# Designing a nanobody against ASZ1

A cysteine sits among leucines and a methionine on a helical face of ASZ1, a protein from neognath birds, with glutamates nearby. This is the site the nanobody covers. Every structure here is a computed model of target and binder, and every outcome is a prediction drawn from it, not a measurement.

Target sequence: MLQADKNEALKKALFRGDASLIEELLNSGISIETSFQFGWTPLMCAASVANFAVVRLLLDRGANACFEIDKYTVLMAACTAQASEENILNTVELLLSRNADPNLTCRY

Starting nanobody: QVKLEESGGGLVQAGGSLRLSCAASGRTSSIDVMGWFRQTPGKERELVAAIIFSDGKKHYADSVKGRFTISRDNAKSTVYLQMNSLKPEDTAVYYCAALSIKYKRIYWGPGTQVTVSS

Predicted structure:
């Protein structure tokens, strides 16, 4: 109940852009790299809706900007989002600025 | 739609230099970003360098800053990657990529092998 409910709540919060709830759930111990049922990470979910603030929040907490599944990358998800062209470009630029080193997470 | 063609890869000794070129053809006015990614077997593709067409901003992987330079032909949708002070760790297939927000696509070239021998 508790862990499965938290994962579902995190997924919904990512798609709707609820940054406070996302932070609360991550602080409760859900992995930043958790894999949802379709194999996506939190960063992939946020990128797919081109939510700049949530993408930045996840990247600042060390999310893997180089993630891909079946050759579908986080960058592709941002590019194909149903959002304004400006939001998409800003999200893409943010990802590019943080995709410089696949080991950005936890690097001391 | 958009086709990308890389050239300039090859074998080089450590400390040497290579210059990669990527020519875009087709609906090139739709391109917002061009760049270079690289991949070694068993690993995810990683960004090497990118240039934003609207403002000329450039982004580099930390591992290549100070050694690689991305540039763009003023009149063409052609980008270059000048690769100096090459290291064996730079050995990879290098892919040119072009991103079109209008068409919601990332276009990829076929890739060019860069091999840096010690």
């Amino acid at each position: 109940m508790l862990q499965a409910d938290k994962n579902e709540a995190l997924k919904k919060a990512l798609f709707r852009g609820d940054a406070s709830l996302i932070e609360e759930l991550l602080n409760s111990g859900i992995s930043i790299e958790t894999s949802f049922q379709f194999g996506w990470t939190p960063l992939m979910c946020a990128a797919s809706v081109a939510n700049f603030a949530v993408v930045r929040l996840l990247l600042d907490r060390g999310a893997n900007a180089c993630f891909e599944i079946d050759k579908y990358t986080v960058l592709m998800a941002a590019c194909t989002a149903q959002a304004s062209e400006e939001n998409i470009l800003n999200t893409v630029e943010l990802l590019l600025s943080r995709n410089a080193d696949p080991n950005l997470t936890c690097r001391y | 739609q958009v086709k990308l063609e890389e050239s300039g890869g090859g074998l080089v000794q450590a400390g040497g230099s290579l210059r990669l070129s990527c020519a875009a053809s087709g609906r090139t006015s739709s391109i917002d970003v061009m760049g270079w990614f690289r991949q070694t077997p068993g690993k995810e593709r990683e960004l090497v360098a990118a240039i934003i067409f609207s403002d000329g901003k450039k982004h580099y992987a930390d591992s290549v800053k100070g050694r690689f330079t991305i540039s763009r032909d003023n009149a063409k949708s052609t980008v270059y990657l000048q690769m100096n002070s090459l290291k064996p760790e730079d050995t990879a297939v290098y892919y040119c990529a072009a991103l079109s927000i209008k068409y919601k696509r990332i276009y990829w070239g076929p890739g060019t092998q860069v091999t840096v021998s010690s």

Numbering runs sequentially along each chain, not by an antibody scheme. Each candidate makes substitutions in the working design, the best nanobody so far, and is compared with it.

1. What do S54->I in CDR2 and L99->I in CDR3 do? Predicted binding is essentially unchanged, so neither is kept. Position 54 gives up a marginal contact with target L89, while position 99 still rests against target L75 and C79 but leaves V92.

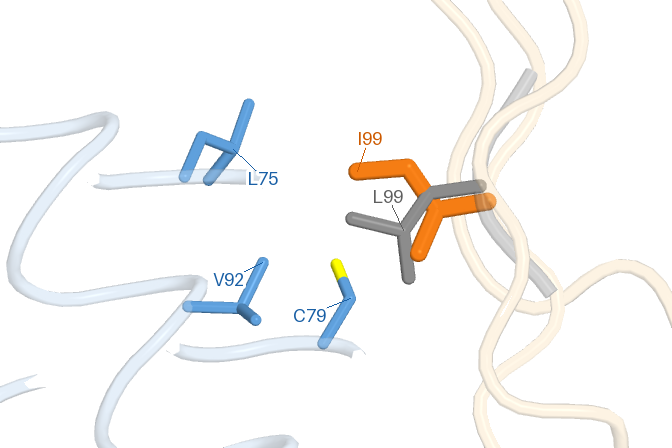
L99->I beside target L75, C79 and V92, with the old side chain gray, the new one orange and target residues blue. Here and below, any dashes link polar atoms that lie close in one sampled model; the text follows the consensus of the predictions, so the two can differ.

2. How does CDR3 take S100->R with I106->R? The pair is expected to reduce affinity sharply. Binder I106 lies against target L75, M76 and C79, and S100 only grazes C79. The candidate cannot be placed reliably, possibly because it brings charge to this nonpolar patch.

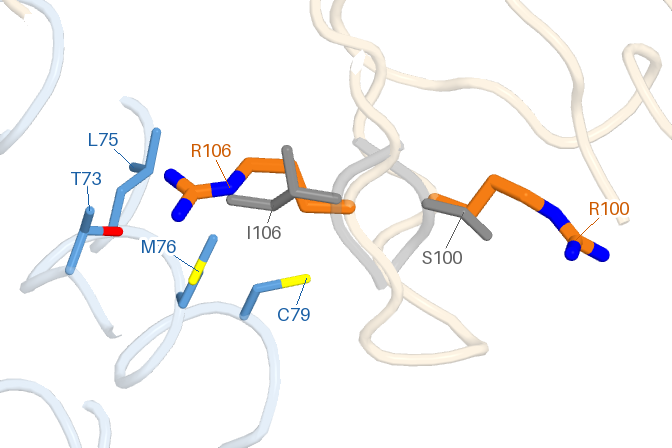
I106->R and S100->R, overlaid on the earlier pose, near target T73, L75, M76 and C79.

3. What follows from D55->R in CDR2? It is predicted to boost binding and joins the working design. The aspartate sits close to the like charge of target E93. Arginine instead forms a salt bridge with E93, hydrogen-bonds to target N90 and leans on L89, while binder I52 also gains contact with E93. Turning repulsion into attraction probably explains the gain.

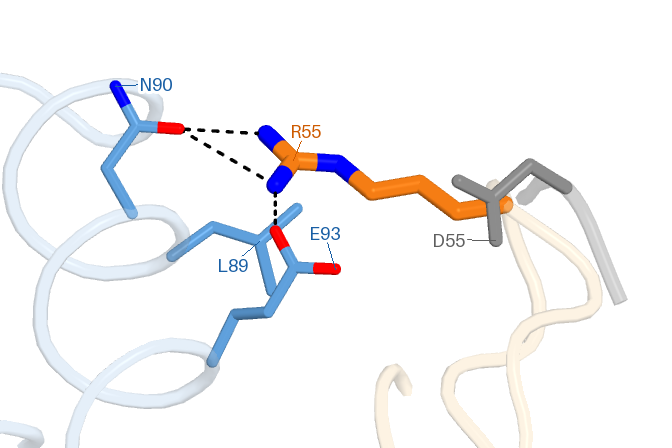
D55->R with target L89, N90 and E93.

4. What about V33->L in CDR1 with S100->W in CDR3? Together they are predicted to diminish binding greatly. Binder V33 brushes target L89, V92 and L96, and S100 brushes C79. The larger replacements may not fit, but no dependable complex emerges to confirm this.

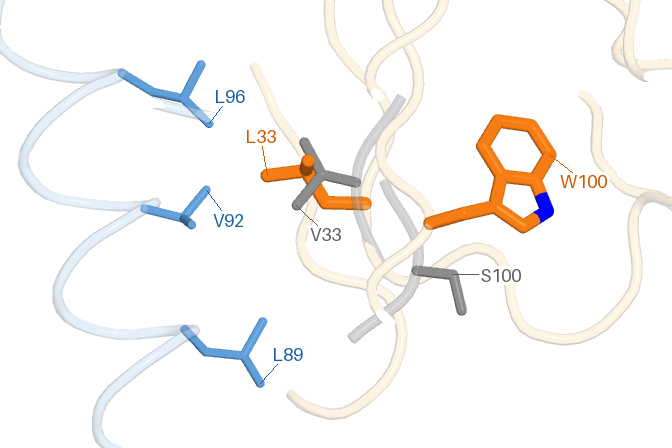
V33->L and S100->W with target L89, V92 and L96.

5. How do K57->R in CDR2 and I106->M in CDR3 fare? They are expected to enhance affinity, and both carry forward. Lysine hardly reaches target E93, whereas arginine lies against it and forms a salt bridge. Binder H59 gains a hydrogen bond to the same glutamate. Methionine keeps target L75 and M76 but loses C79. The network around E93 is the likelier cause, though neither substitution is tested alone.

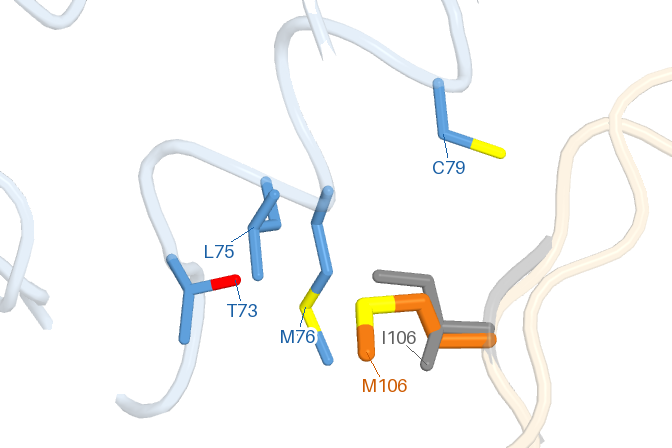
I106->M with target T73, L75, M76 and C79.

6. What does L99->H do in CDR3? It is expected to reduce affinity severely. Leucine contacts target C79 and V92, and with histidine the model finds no convincing arrangement. A polar ring probably suits these nonpolar neighbors poorly.

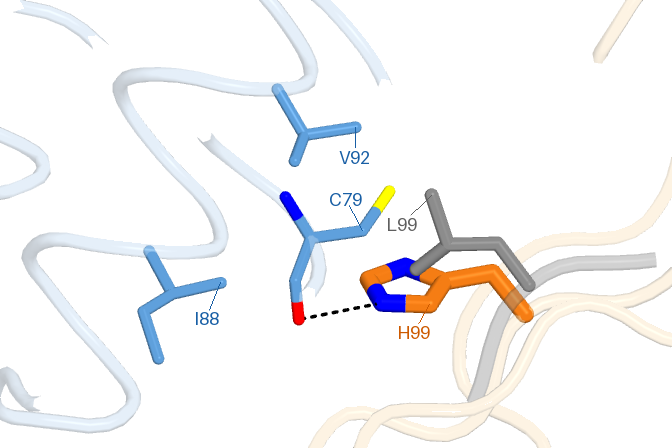
L99->H with target C79, I88 and V92.

7. What happens with K104->V in CDR3? Predicted binding diminishes steeply. Lysine rests on target T80 and hydrogen-bonds to the backbone of A81. Valine touches target C79 and T80, but its side chain cannot make that bond. The nanobody shifts, separating its H59 from target S97 and its I101 from target E85, although I101 gains C79. The lysine may help fix the binder's orientation.

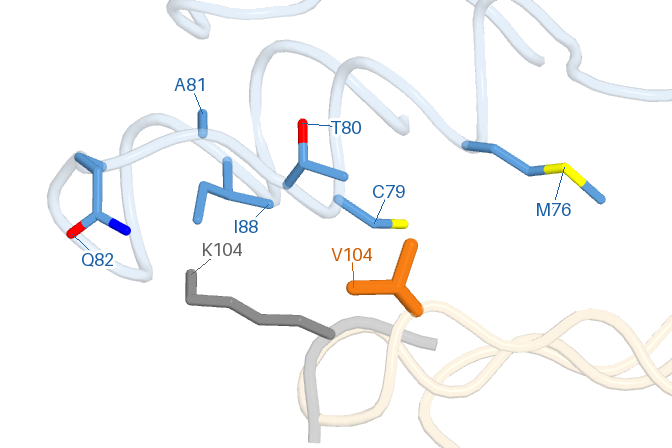
K104->V with target C79, T80, A81 and their neighbors.

8. How does L99->F in CDR3 compare? This substitution is expected to reduce affinity. Phenylalanine keeps target C79 and V92 and adds L75. Elsewhere, binder E44 and D62 approach the like charges of target E68 and D101, respectively, though D62 gains a backbone hydrogen bond to target A100. Repulsion or awkward bulk may outweigh the added contacts.

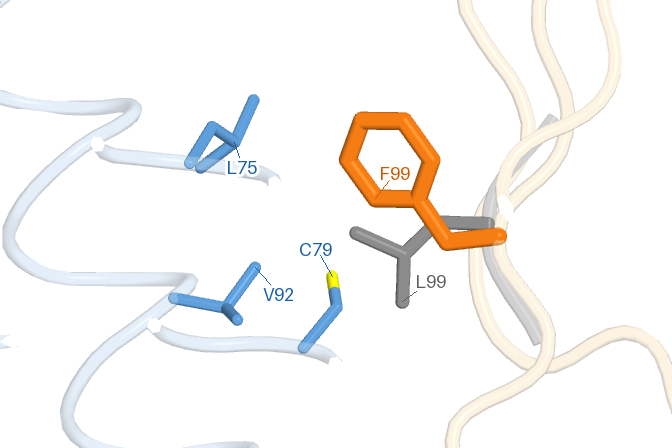
L99->F with target L75, C79 and V92.

9. What comes of M106->Q in CDR3? It is predicted to diminish binding. Glutamine hydrogen-bonds to target T73 but gives up methionine's packing against L75 and M76. Binder D62 again bonds to target A100 and nears D101. The new polar bonds apparently do not repay the lost hydrophobic contact.

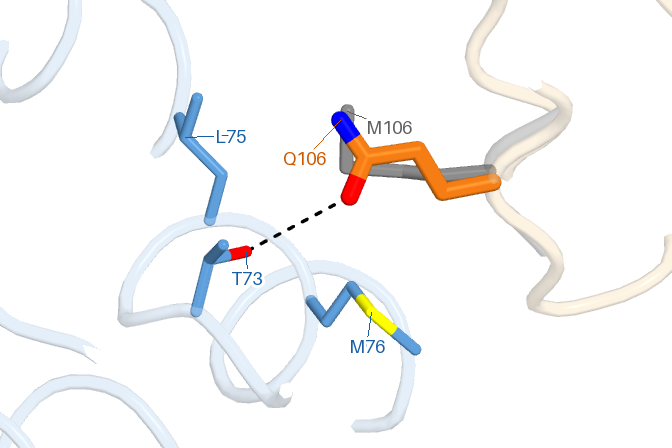
M106->Q with target T73, L75 and M76.

10. Where does K104->L in CDR3 lead? Expected affinity is greatly reduced, and the binder's placement becomes uncertain. Like valine, leucine cannot supply lysine's hydrogen bond to the backbone of target A81, which supports the inference that this bond matters.

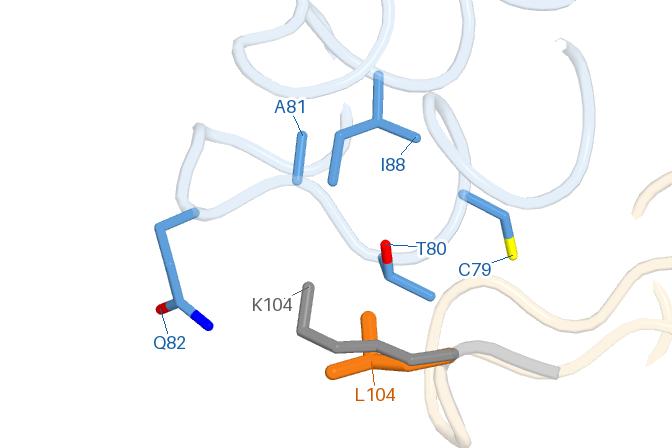
K104->L, overlaid on the earlier pose, near target C79, T80 and A81.

11. What is the effect of A50->W and H59->S in CDR2? The pair is predicted to diminish binding. Alanine touches only target L96, while tryptophan also covers E93 and S97. Serine, however, loses histidine's contacts with all three, including the hydrogen bond to E93. That loss may dominate, but the two effects cannot be separated.

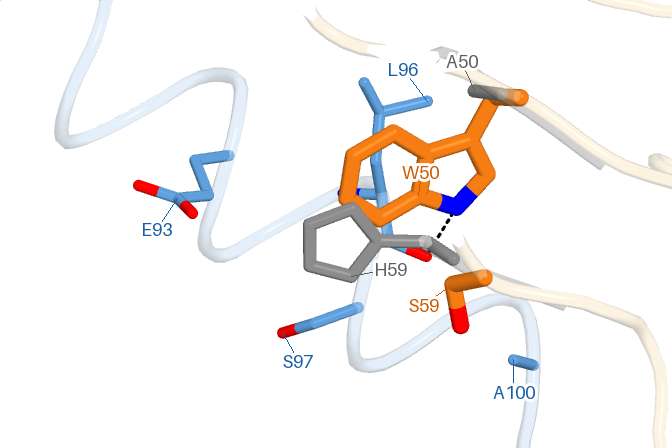
A50->W and H59->S with target E93, L96, S97 and A100.

12. What if L99->I accompanies R105->Q in CDR3? This candidate is expected to enhance affinity and becomes the working design. Position 99 keeps target C79 but loses V92, position 105 skims C79 both before and after, and binder H59 leaves target L96. These contacts do not explain the gain. L99->I brings no benefit in candidate 1, which hints at R105->Q, but the backgrounds differ.

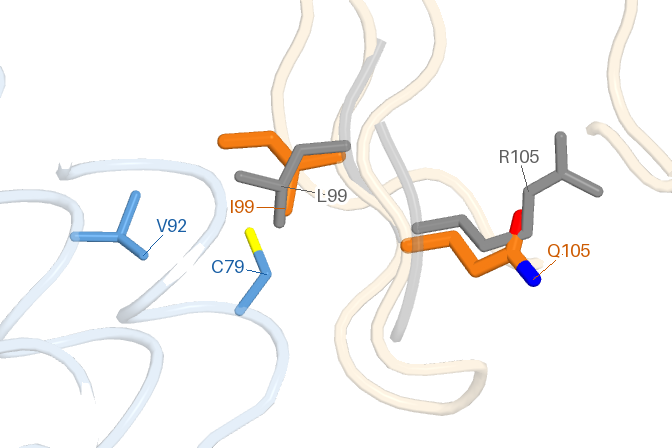
L99->I and R105->Q with target C79 and V92.

13. How does the design respond to R55->H in CDR2 and I101->N in CDR3? Binding is predicted to diminish sharply, with no trustworthy complex. Binder R55 engages target L89, N90 and E93, and I101 nestles against E85, I88 and L89. Shorter, mostly neutral histidine probably forfeits the salt bridge, while asparagine offers little nonpolar surface. Either could be responsible.

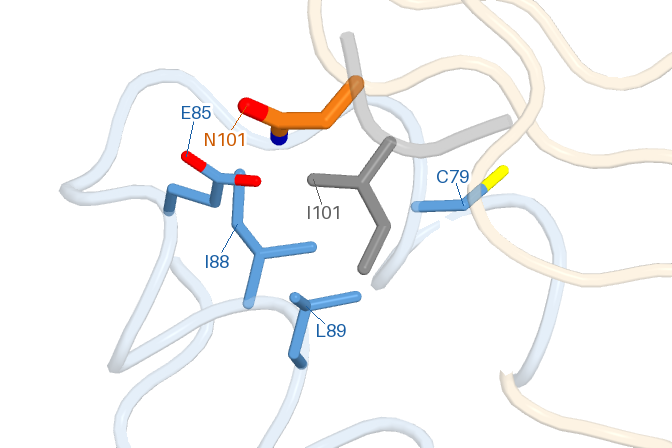
I101->N with target C79, E85, I88 and L89.

14. What results from I52->K in CDR2 and I99->K in CDR3? They are expected to reduce affinity greatly. Binder I52 contacts target L89 and E93, and I99 contacts C79. With lysines there, the model settles on no clear pose, perhaps because burying charge is costly even with a glutamate nearby.

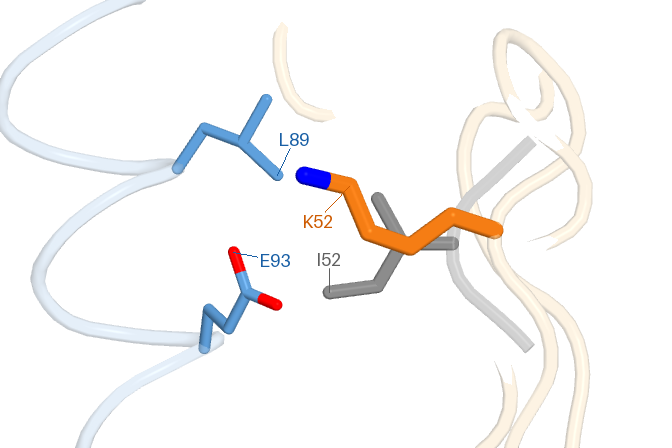
I52->K, overlaid on the earlier pose, near target L89 and E93.

15. What do I101->R and K102->R do in CDR3? They are predicted to diminish binding severely, leaving no reliable arrangement. Binder K102 only grazes target E85, whereas I101 sits against E85, I88 and L89. Disrupted packing at 101 is therefore the likelier cause.

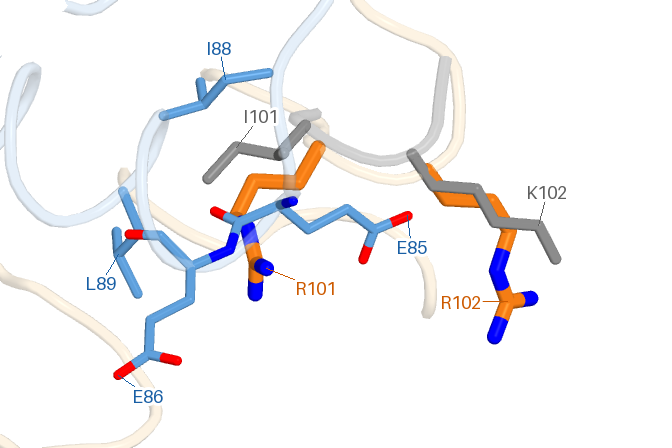
I101->R and K102->R, overlaid on the earlier pose, near target E85, E86, I88 and L89.

16. How do R57->Q in CDR2 and I99->V in CDR3 fare? The pair is expected to reduce affinity by a wide margin. Valine retains target C79, but glutamine scarcely reaches target E93 and loses the salt bridge. Binder H59 also releases E93 while regaining L96, and binder F37 leaves target L75. The weakened E93 network is a plausible cause, though the smaller valine may contribute.

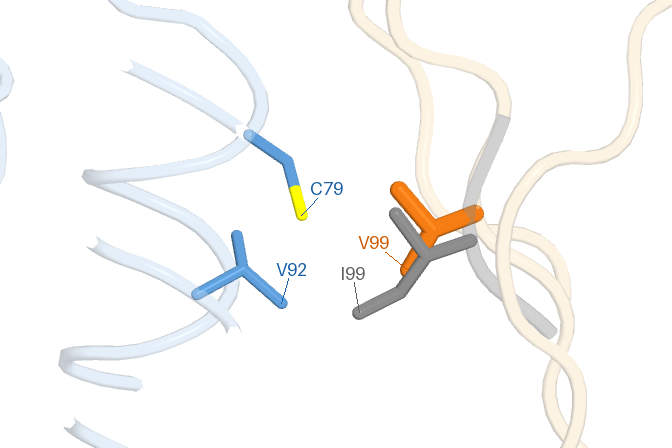
I99->V with target C79 and V92.

The best design is candidate 12, which carries D55->R, K57->R, L99->I, R105->Q and I106->M. It is predicted to bind far better than the starting nanobody.

Final sequence: QVKLEESGGGLVQAGGSLRLSCAASGRTSSIDVMGWFRQTPGKERELVAAIIFSRGRKHYADSVKGRFTISRDNAKSTVYLQMNSLKPEDTAVYYCAAISIKYKQMYWGPGTQVTVSS

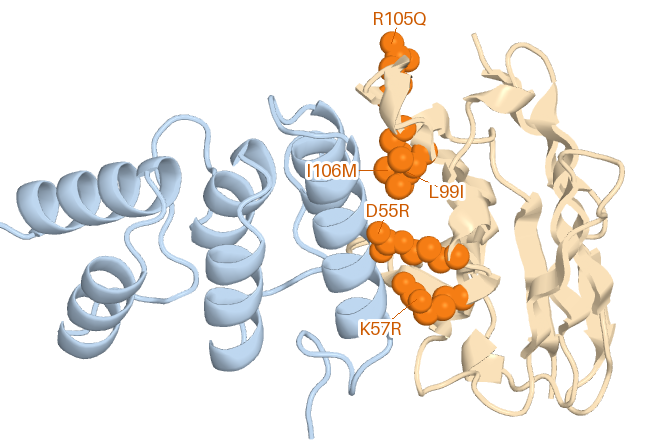
The whole final complex, with the target pale blue, the binder pale orange and side chains that differ from the start as orange spheres.

The predictions favor a binder that surrounds target E93 with long, positive side chains and hydrogen-bond partners, here R55, R57 and H59. Beside these, they favor nonpolar side chains of moderate size: binder I52 and I101 against target L89, isoleucine or leucine at binder 99 against target C79, and binder M106 against target L75 and M76. At binder 104 they favor lysine, which reaches the backbone of target A81.

They disfavor an acid at binder 55, a ring at 99, valine or leucine at 104, and glutamine at 106. Less certainly, since the evidence comes from paired substitutions, they also disfavor bulk at 100 and charged or polar side chains at the binder's nonpolar contact positions.